The target was a CopG family transcriptional regulator from Alphaproteobacteria.

Target sequence: MTRQDRLQTFVSLPVSNWVRQSAADQGESVSVFIRDLIIAAWHRDNETKDRPTALDPARQNVFISVALDALLAGHPDPTLRETTHEAYRRRLERLGLALSTNMGGHSHEA

Starting minibinder sequence: SNNYGQFSEEQFDYLLFLASAIVKKSDSKFLRGLLKFLEEWRKLVQEDIEEAKKTEAGKDKQYMEWLNQLLRFLEIFISMIEEKLKSQ

Computed backbone of the complex, before any changes:
Amino acid sequence: MTRQDRLQTFVSLPVSNWVRQSAADQGESVSVFIRDLIIAAWHRDNETKDRPTALDPARQNVFISVALDALLAGHPDPTLRETTHEAYRRRLERLGLALSTNMGGHSHEA
Amino acid sequence: SNNYGQFSEEQFDYLLFLASAIVKKSDSKFLRGLLKFLEEWRKLVQEDIEEAKKTEAGKDKQYMEWLNQLLRFLEIFISMIEEKLKSQ
């Protein structure tokens, strides 16, 4: 016997319309379509089996960021991590006018 | 340009900024060990690129562009270390 639980939420009208149309396109009820989306998303997020890390650029980029931060944290200079992140924050502040309009190709040239 | 890695371009800049800080503040002994590690990583990435070309993954332009960008990151990082070691 499987215990089932009900989830409830609200979505915007465009999202609601998309869900209804998608369910109809597949010949499914809205409830079945939503349940299948949730199960698929859960399966993708269950890290133990579904996604080789080497083939996922977003996860690999996070890994590299964590690795470089760990090198900073383990560095013999105990202030390096803090001063580096403070310096990067200041760089972002100068580019921050650019980050608020980050759709343009802002230059990183030396 | 930045058409295939717009989020990657900003993260790329961040990662190079961290790499530069590490290189500037590290002594030659640490940098020689790091250089060896990065050269081994570059080799693994080059092998991944070659392996991907043999499979359906090689047809995925975004994935191949990301692999080449990772290779470029490693080459720049290595170059930073080599330049500092040469200046010592």
């Amino acid at each position: 016997m499987t215990r089932q639980d009900r989830l409830q939420t609200f979505v915007s009208l465009p999202v609601s319309n998309w869900v209804r149309q998608s369910a109809a396109d597949q010949g499914e009820s809205v409830s079945v379509f939503i349940r299948d989306l949730i199960i698929a998303a859960w399966h993708r997020d269950n890290e133990t089996k579904d996604r080789p890390t080497a083939l996922d650029p977003a996860r690999q980029n996070v890994f590299i960021s964590v690795a470089l931060d760990a090198l900073l944290a383990g560095h013999p200079d105990p202030t390096l991590r803090e001063t580096t992140h403070e310096a990067y924050r200041r760089r972002l502040e100068r580019l921050g006018l650019a980050l608020s309009t980050n759709m343009g190709g802002h230059s990183h040239e030396a | 340009s930045n058409n295939y890695g717009q989020f990657s371009e900003e993260q790329f800049d961040y990662l190079l900024f961290l790499a530069s800080a590490i290189v500037k503040k590290s002594d030659s002994k640490f940098l020689r060990g790091l250089l060896k590690f990065l050269e081994e990583w570059r080799k693994l990435v080059q092998e991944d690129i070659e392996e991907a070309k043999k499979t359906e993954a090689g047809k995925d332009k975004q994935y191949m562009e990301w692999l080449n960008q990772l290779l470029r990151f490693l080459e720049i990082f290595i170059s930073m270390i080599e330049e500092k070691l040469k200046s010592q």

All structures were computed rather than measured, so every effect on binding should be read as a prediction.

Candidate 1 introduced Y14Q in helix 1 of the starting binder, which served as the reference. That design had no reliable placement on the target, so Y14 had no assignable contacts. The predicted interaction lost strength against the reference. Q14 could not be placed either, leaving the loss unexplained, and the mutation was dropped.

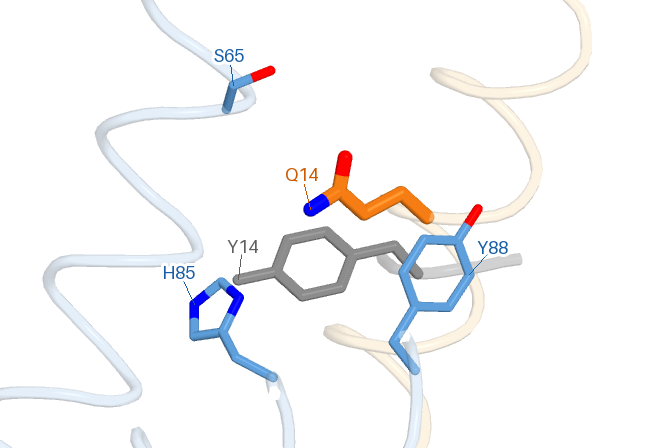
Y14Q near target S65, H85 and Y88, with the old side chain in gray, the new one in orange and target residues in blue. Each close-up shows one of several predicted models, with close polar atoms joined by dashes; only those that persist from model to model count as bonds in the text.

Candidate 2 carried L18Y, exchanging a helix 1 leucine with no known partners for a larger aromatic residue. In this model, the mutation appeared to leave the binder worse at binding the target. Its position remained uncertain, so the loss could not be traced to a contact. L18 stayed.

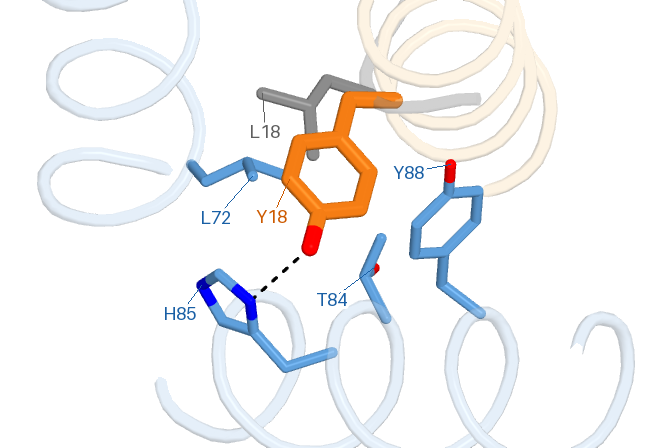
L18Y with target L72, T84, H85 and Y88, the old binder overlaid on the new pose.

Candidate 3, A21H, put an imidazole ring on a small helix 1 residue whose target neighbors were unresolved. Built from the reference, it was predicted to be the weaker binder. No dependable binding mode emerged. The site may have had little room for histidine, but no contacts supported that guess.

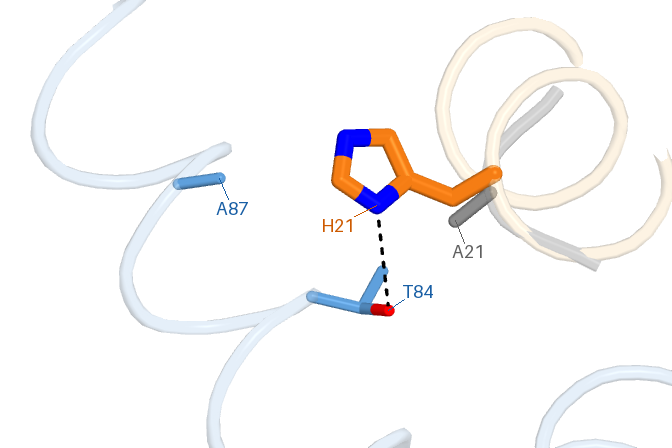
A21H with target T84 and A87, the old binder overlaid on the new pose.

Candidate 4 combined Q11W/Y14S in helix 1, adding a ring at one position and removing one at another. Neither original residue had established contacts. With this pair, predicted binding got worse. The complex was still poorly defined, and the effects of the two mutations could not be separated.

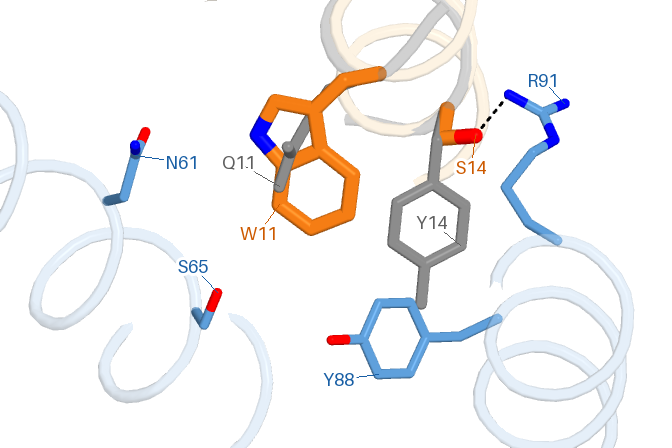
Q11W/Y14S with target N61, S65, Y88 and R91, the old binder overlaid on the new pose.

Candidate 5, D13E/I22Y, lengthened an acidic side chain and made a branched one aromatic, both at helix 1 sites with unknown partners. The modelled interaction lost strength relative to the reference. Neither new residue could be located reliably against the target, so the cause stayed open.

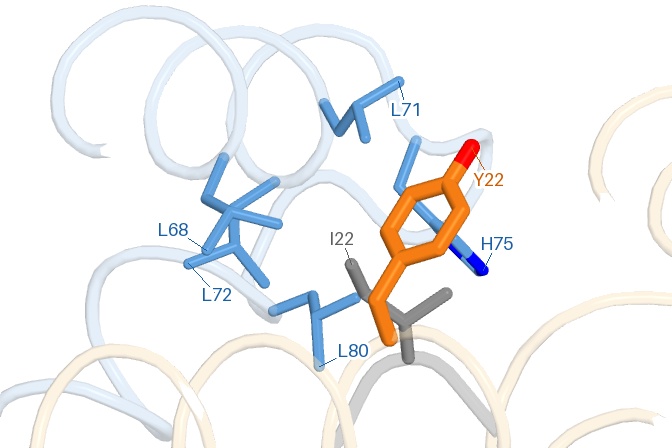
I22Y near target L68, L71, L72, H75 and L80.

Candidate 6, Q11Y/Y14F, made binder position 11 aromatic and removed the hydroxyl at position 14. What the old residues touched was undetermined. In the model, the pair appeared to make the binder worse at engaging the target. There was again no trustworthy interface to explain the result, and both mutations were discarded.

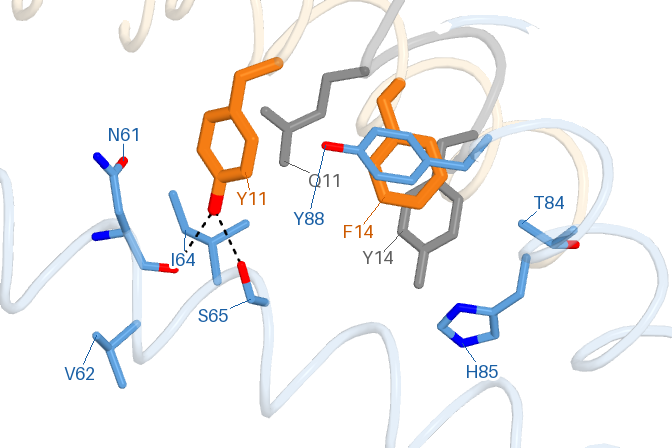
Q11Y/Y14F near target N61, I64, S65, H85 and Y88.

Candidate 7 enlarged a helix 1 aromatic residue through F17W, with no contacts known for F17. Compared with the reference it came from, this variant was the weaker binder in the prediction. The larger ring did not settle the binder in a definite position, and no structural reason could be given.

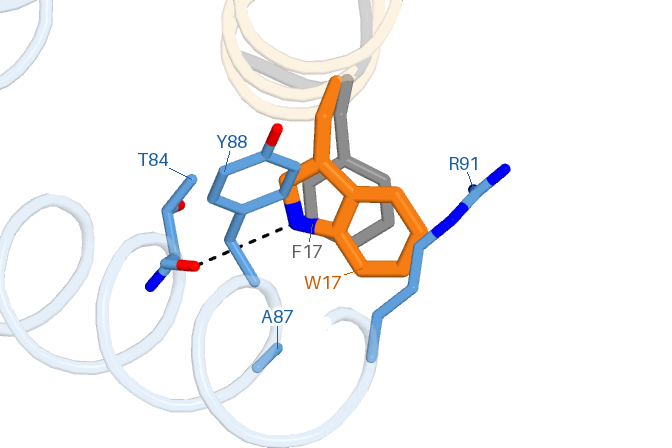
F17W with target T84, A87, Y88 and R91, the old binder overlaid on the new pose.

Candidate 8, A21V/S26P, placed a branched side chain in helix 1 and a proline in the following loop. Neither A21 nor S26 had defined partners. Here, computed binding got worse, and the placement stayed uncertain. Valine favors helices less than alanine and proline restricts the backbone, so either could have contributed. The starting design remained the reference.

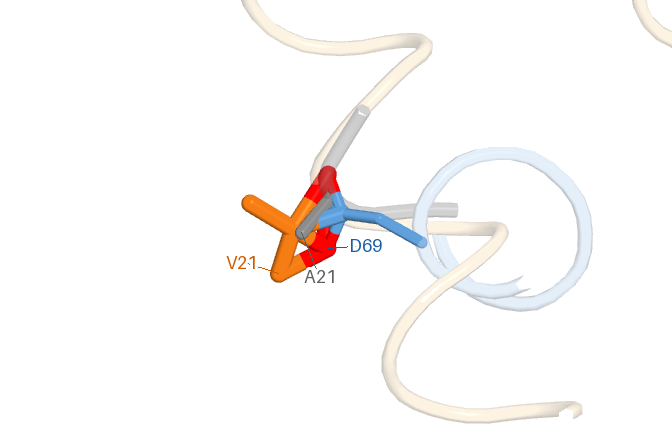
A21V with target D69, the old binder overlaid on the new pose.

Candidate 9 carried W41Y in helix 2, where the tryptophan had no assignable contacts. The predicted interaction gained a great deal of strength over the reference. The binder now took a well-defined position, with Y41 hydrogen bonding to target Q60 and resting against target F63. A smaller ring with a hydroxyl probably suited this partly polar, partly hydrophobic site better than the bulky indole. The W41Y design became the reference.

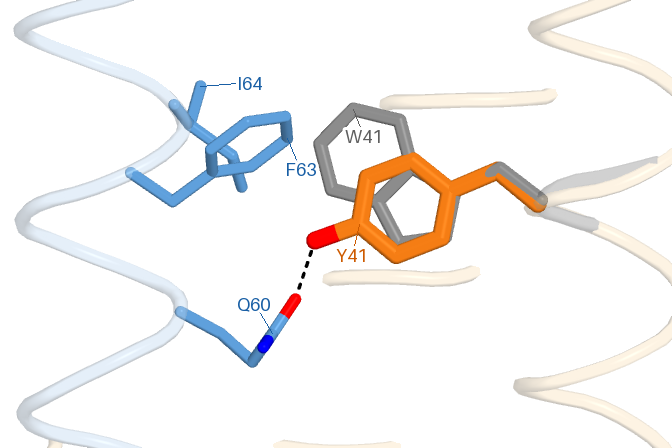
W41Y with target Q60, F63 and I64, the old binder overlaid on the new pose.

Candidate 10 added F7M/W66A. F7, in the binder's N-terminal loop, lay against target N61. W66, in helix 3, contacted target L55, P57 and Q60 and hydrogen bonded to N61. In this model, the pair appeared to leave the binder better at binding the target.

M7 kept the N61 contact, while A66 reached only P57. Elsewhere, binder Y41 gained packing against target Q60, binder L67 met target P57, and binder D48 formed a backbone hydrogen bond to target R51. Binder D13 lost its hydrogen bond to target Y88, and binder L15 lost contact with target I64. Removing bulk may have let helices 2 and 3 seat more closely, though neither mutation was tested alone. Both were carried forward, making F7M/W41Y/W66A the reference.

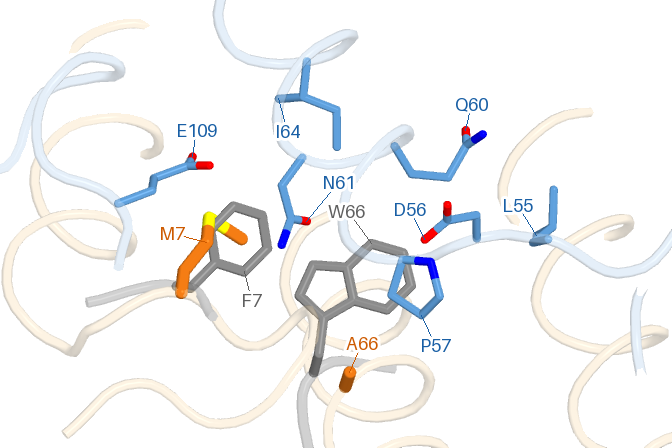
F7M/W66A near target L55, P57, Q60 and N61.

Candidate 11 was S1H/F77M. The binder's terminal S1 had no lasting target contact, and F77 in helix 3 sat against target L68. Built from the reference, the variant was predicted to be neither stronger nor weaker. H1 found no stable partner, M77 only grazed L68, and binder K61 lost its salt bridge with target D36. Those contacts apparently tolerated some loosening. Neither mutation was kept.

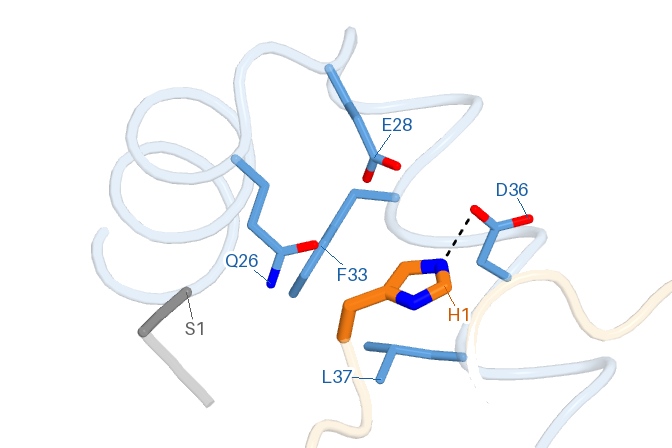
S1H with target Q26, E28, F33, D36 and L37, the old binder overlaid on the new pose.

Candidate 12 was N2S/E10F. N2, in the binder's opening loop, had no consistent partner, and E10 in helix 1 brushed target Y88. With these mutations, predicted binding stayed about where it was. S2 remained free, while F10 packed against target L97. Binder D13 regained its hydrogen bond to target Y88, and binder D60 gained packing against target H43. The extra contacts brought no evident benefit, and the reference was unchanged.

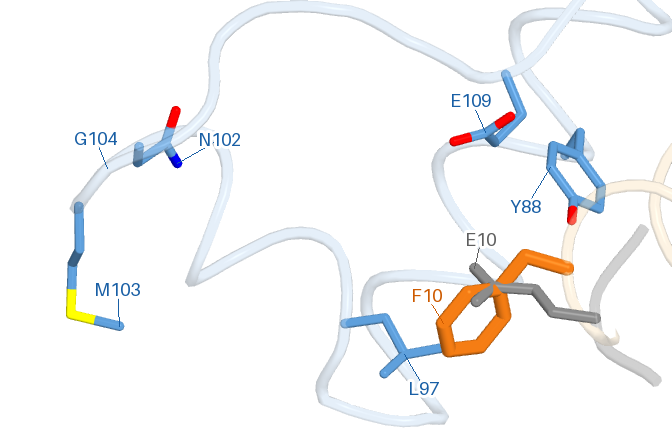
E10F near target Y88, L97, N102 and M103.

Candidate 13 was A19R/D48F. A19 in helix 1 made only glancing contact with target L68. D48 in helix 2 held target R51 through a salt bridge and a backbone hydrogen bond, and it also lay against target L55 and hydrogen bonded to its backbone. The modelled interaction lost a great deal of strength against the reference.

The binder no longer had a reliable placement. Phenylalanine could not reproduce the carboxylate's polar interactions, and arginine may have been too large and charged for a site beside a leucine. Either mutation could have been responsible, and both were dropped.

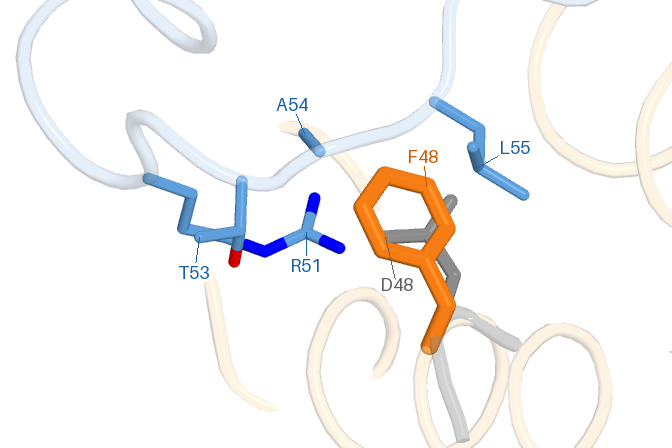
D48F with target R51, T53, A54 and L55, the variant overlaid on the earlier design's pose.

Candidate 14, D60N, neutralized a binder loop residue that contacted target A40 and hydrogen bonded to target H43. In this model, the binder appeared no better or worse at binding. N60 only skimmed target R44. Binder E56 and A57 lost their packing against target W42 and H43, respectively, and binder D48 lost its backbone hydrogen bond to target R51. These contacts seemed to contribute little, and the mutation was not adopted.

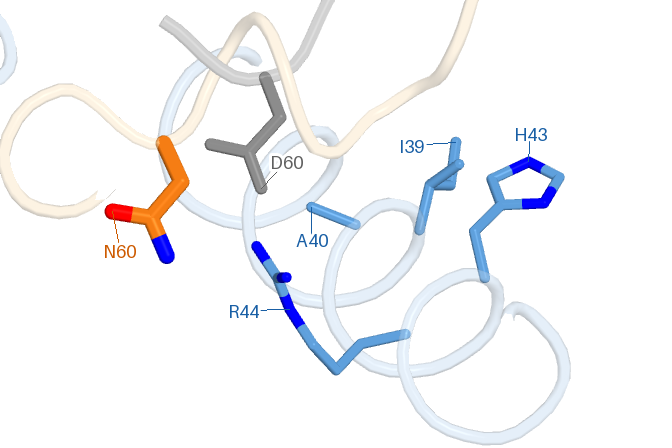
D60N near target I39, A40, H43 and R44.

Candidate 15 combined Y41M/A52Y in helix 2. Y41 hydrogen bonded to target Q60 and nestled against Q60, F63 and I64, while A52 just reached target R51. Derived from the reference, the variant was predicted to be a far weaker binder.

M41 kept only a faint contact with Q60, and Y52 lay against target A54. Binder D48 lost both its salt bridge and its backbone hydrogen bond to R51, and binder E56 left target W42. Methionine lacked the ring and hydroxyl that seemed to suit position 41, but the added bulk at 52 might also have displaced R51. The pair was rejected.

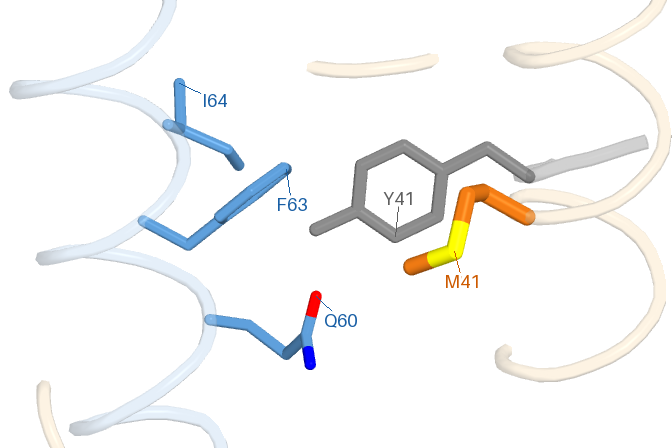
Y41M near target Q60, F63 and I64.

Candidate 16, N68Y, changed a helix 3 residue with no persistent target contact. The predicted interaction kept roughly the strength of the reference. Y68 also found no partner, probably because it pointed away from the interface. The backbone hydrogen bond from binder D48 to target R51 disappeared, as did the packing of binder E56 and A57 against target W42 and H43, again at no clear cost. N68 was retained.

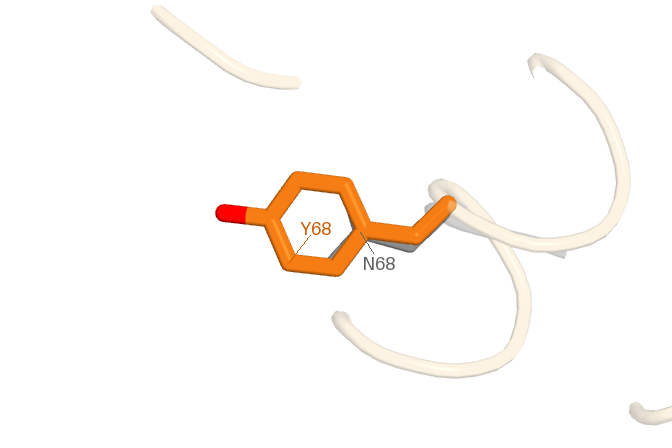
N68Y, with no target residue near enough to be drawn.

Candidate 17 was F17Y/E56D. F17 in helix 1 lay among target T84, A87, Y88 and R91, and binder loop residue E56 rested on target W42. In the model, the pair appeared to leave binding no better or worse. Y17 kept the same partners, suggesting that the ring supplied the packing with or without a hydroxyl. Binder D56 packed and hydrogen bonded with target H43 instead, and binder D13 gained a hydrogen bond to target Y88. The reference stood.

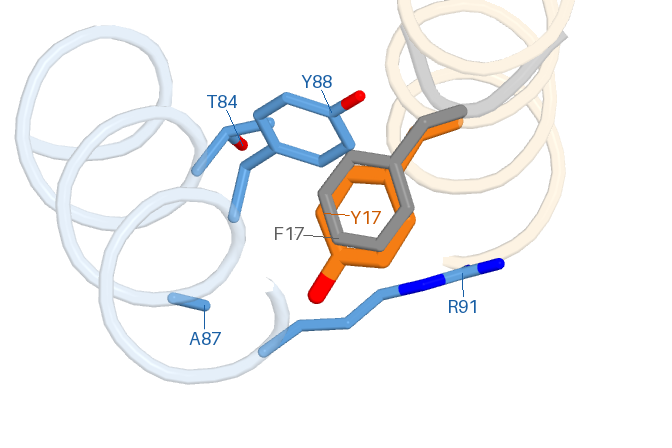
F17Y near target T84, A87, Y88 and R91.

Candidate 18, G5V, added a side chain in the binder's opening loop, where G5 made a backbone hydrogen bond to target N61. Made from the reference, the variant was expected to bind neither more nor less strongly. V5 touched N61 only lightly and lacked the hydrogen bond, which was therefore probably dispensable. G5 stayed.

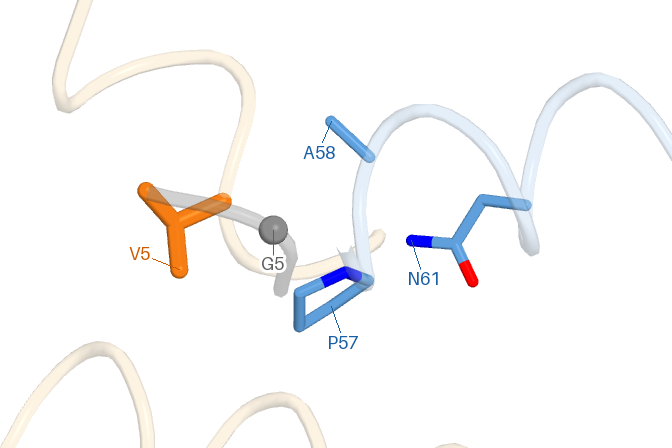
G5V near target P57, A58 and N61.

Candidate 19, Q11Y, replaced a helix 1 glutamine that hydrogen bonded to target S65. For this mutation, predicted binding stayed about where it was. Y11 preserved the bond to S65, which may explain the tolerance. Binder E10 gained a backbone hydrogen bond to target Y88, and binder L18 met target H85. Meanwhile, binder K61 lost its salt bridge with target D36, and binder Y63 left target H43. The mutation was not carried forward.

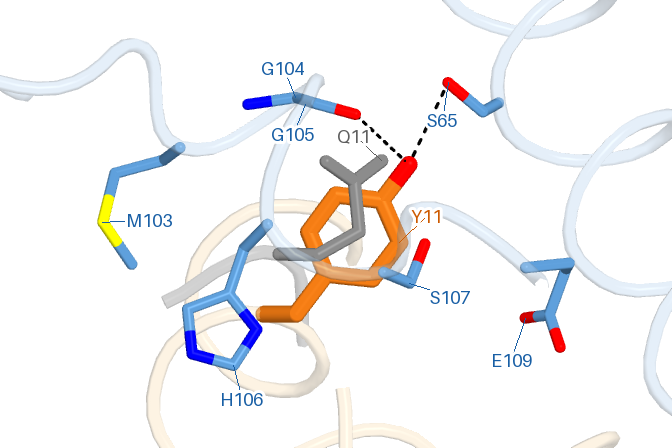
Q11Y near target S65, M103, H106 and E109.

The best design overall was candidate 10, carrying F7M/W41Y/W66A. It was predicted to bind far better than the starting design, through a confidently modelled interface.

Final sequence: SNNYGQMSEEQFDYLLFLASAIVKKSDSKFLRGLLKFLEEYRKLVQEDIEEAKKTEAGKDKQYMEALNQLLRFLEIFISMIEEKLKSQ

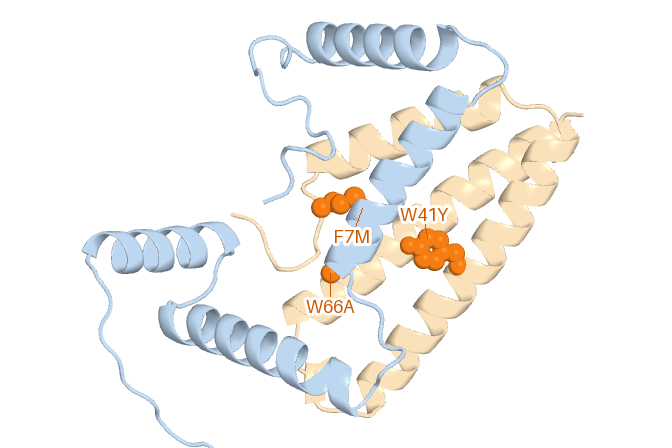
The whole final complex, with the target in pale blue, the binder in pale orange and side chains that differ from the start as orange spheres.

The predictions most clearly favored tyrosine at binder position 41, where a medium-sized ring could cover target F63 and I64 while hydrogen bonding to Q60. They also favored a small residue at 66 together with methionine at 7. An acidic residue at 48, facing target R51 and L55, looked important as well. Its salt bridge was missing or unresolved in both of the largest predicted losses, although each involved paired mutations.

Around these positions, the favored model matched hydrophobic side chains to the target's helical surface. Binder L15, L18, I22, F30, F37, F73 and F77 together covered target F63, I64, L68, L71 and L72. Aromatic residues at binder 14 and 17 met the target stretch from T84 to R91, and binder D13 paired with R91. Phenylalanine or tyrosine appeared acceptable at 17, as did glutamine or tyrosine as the hydrogen-bonding residue at 11.

The predictions argued against tryptophan at 41 and against the combinations Y41M/A52Y and A19R/D48F. The early helix 1 mutations were also disfavored, but only in a binder that lacked a settled position, so they said less about the final interface. Further changes at binder 1, 2, 5, 10, 56, 60, 68 and 77 offered no clear predicted gain, even when they added contacts.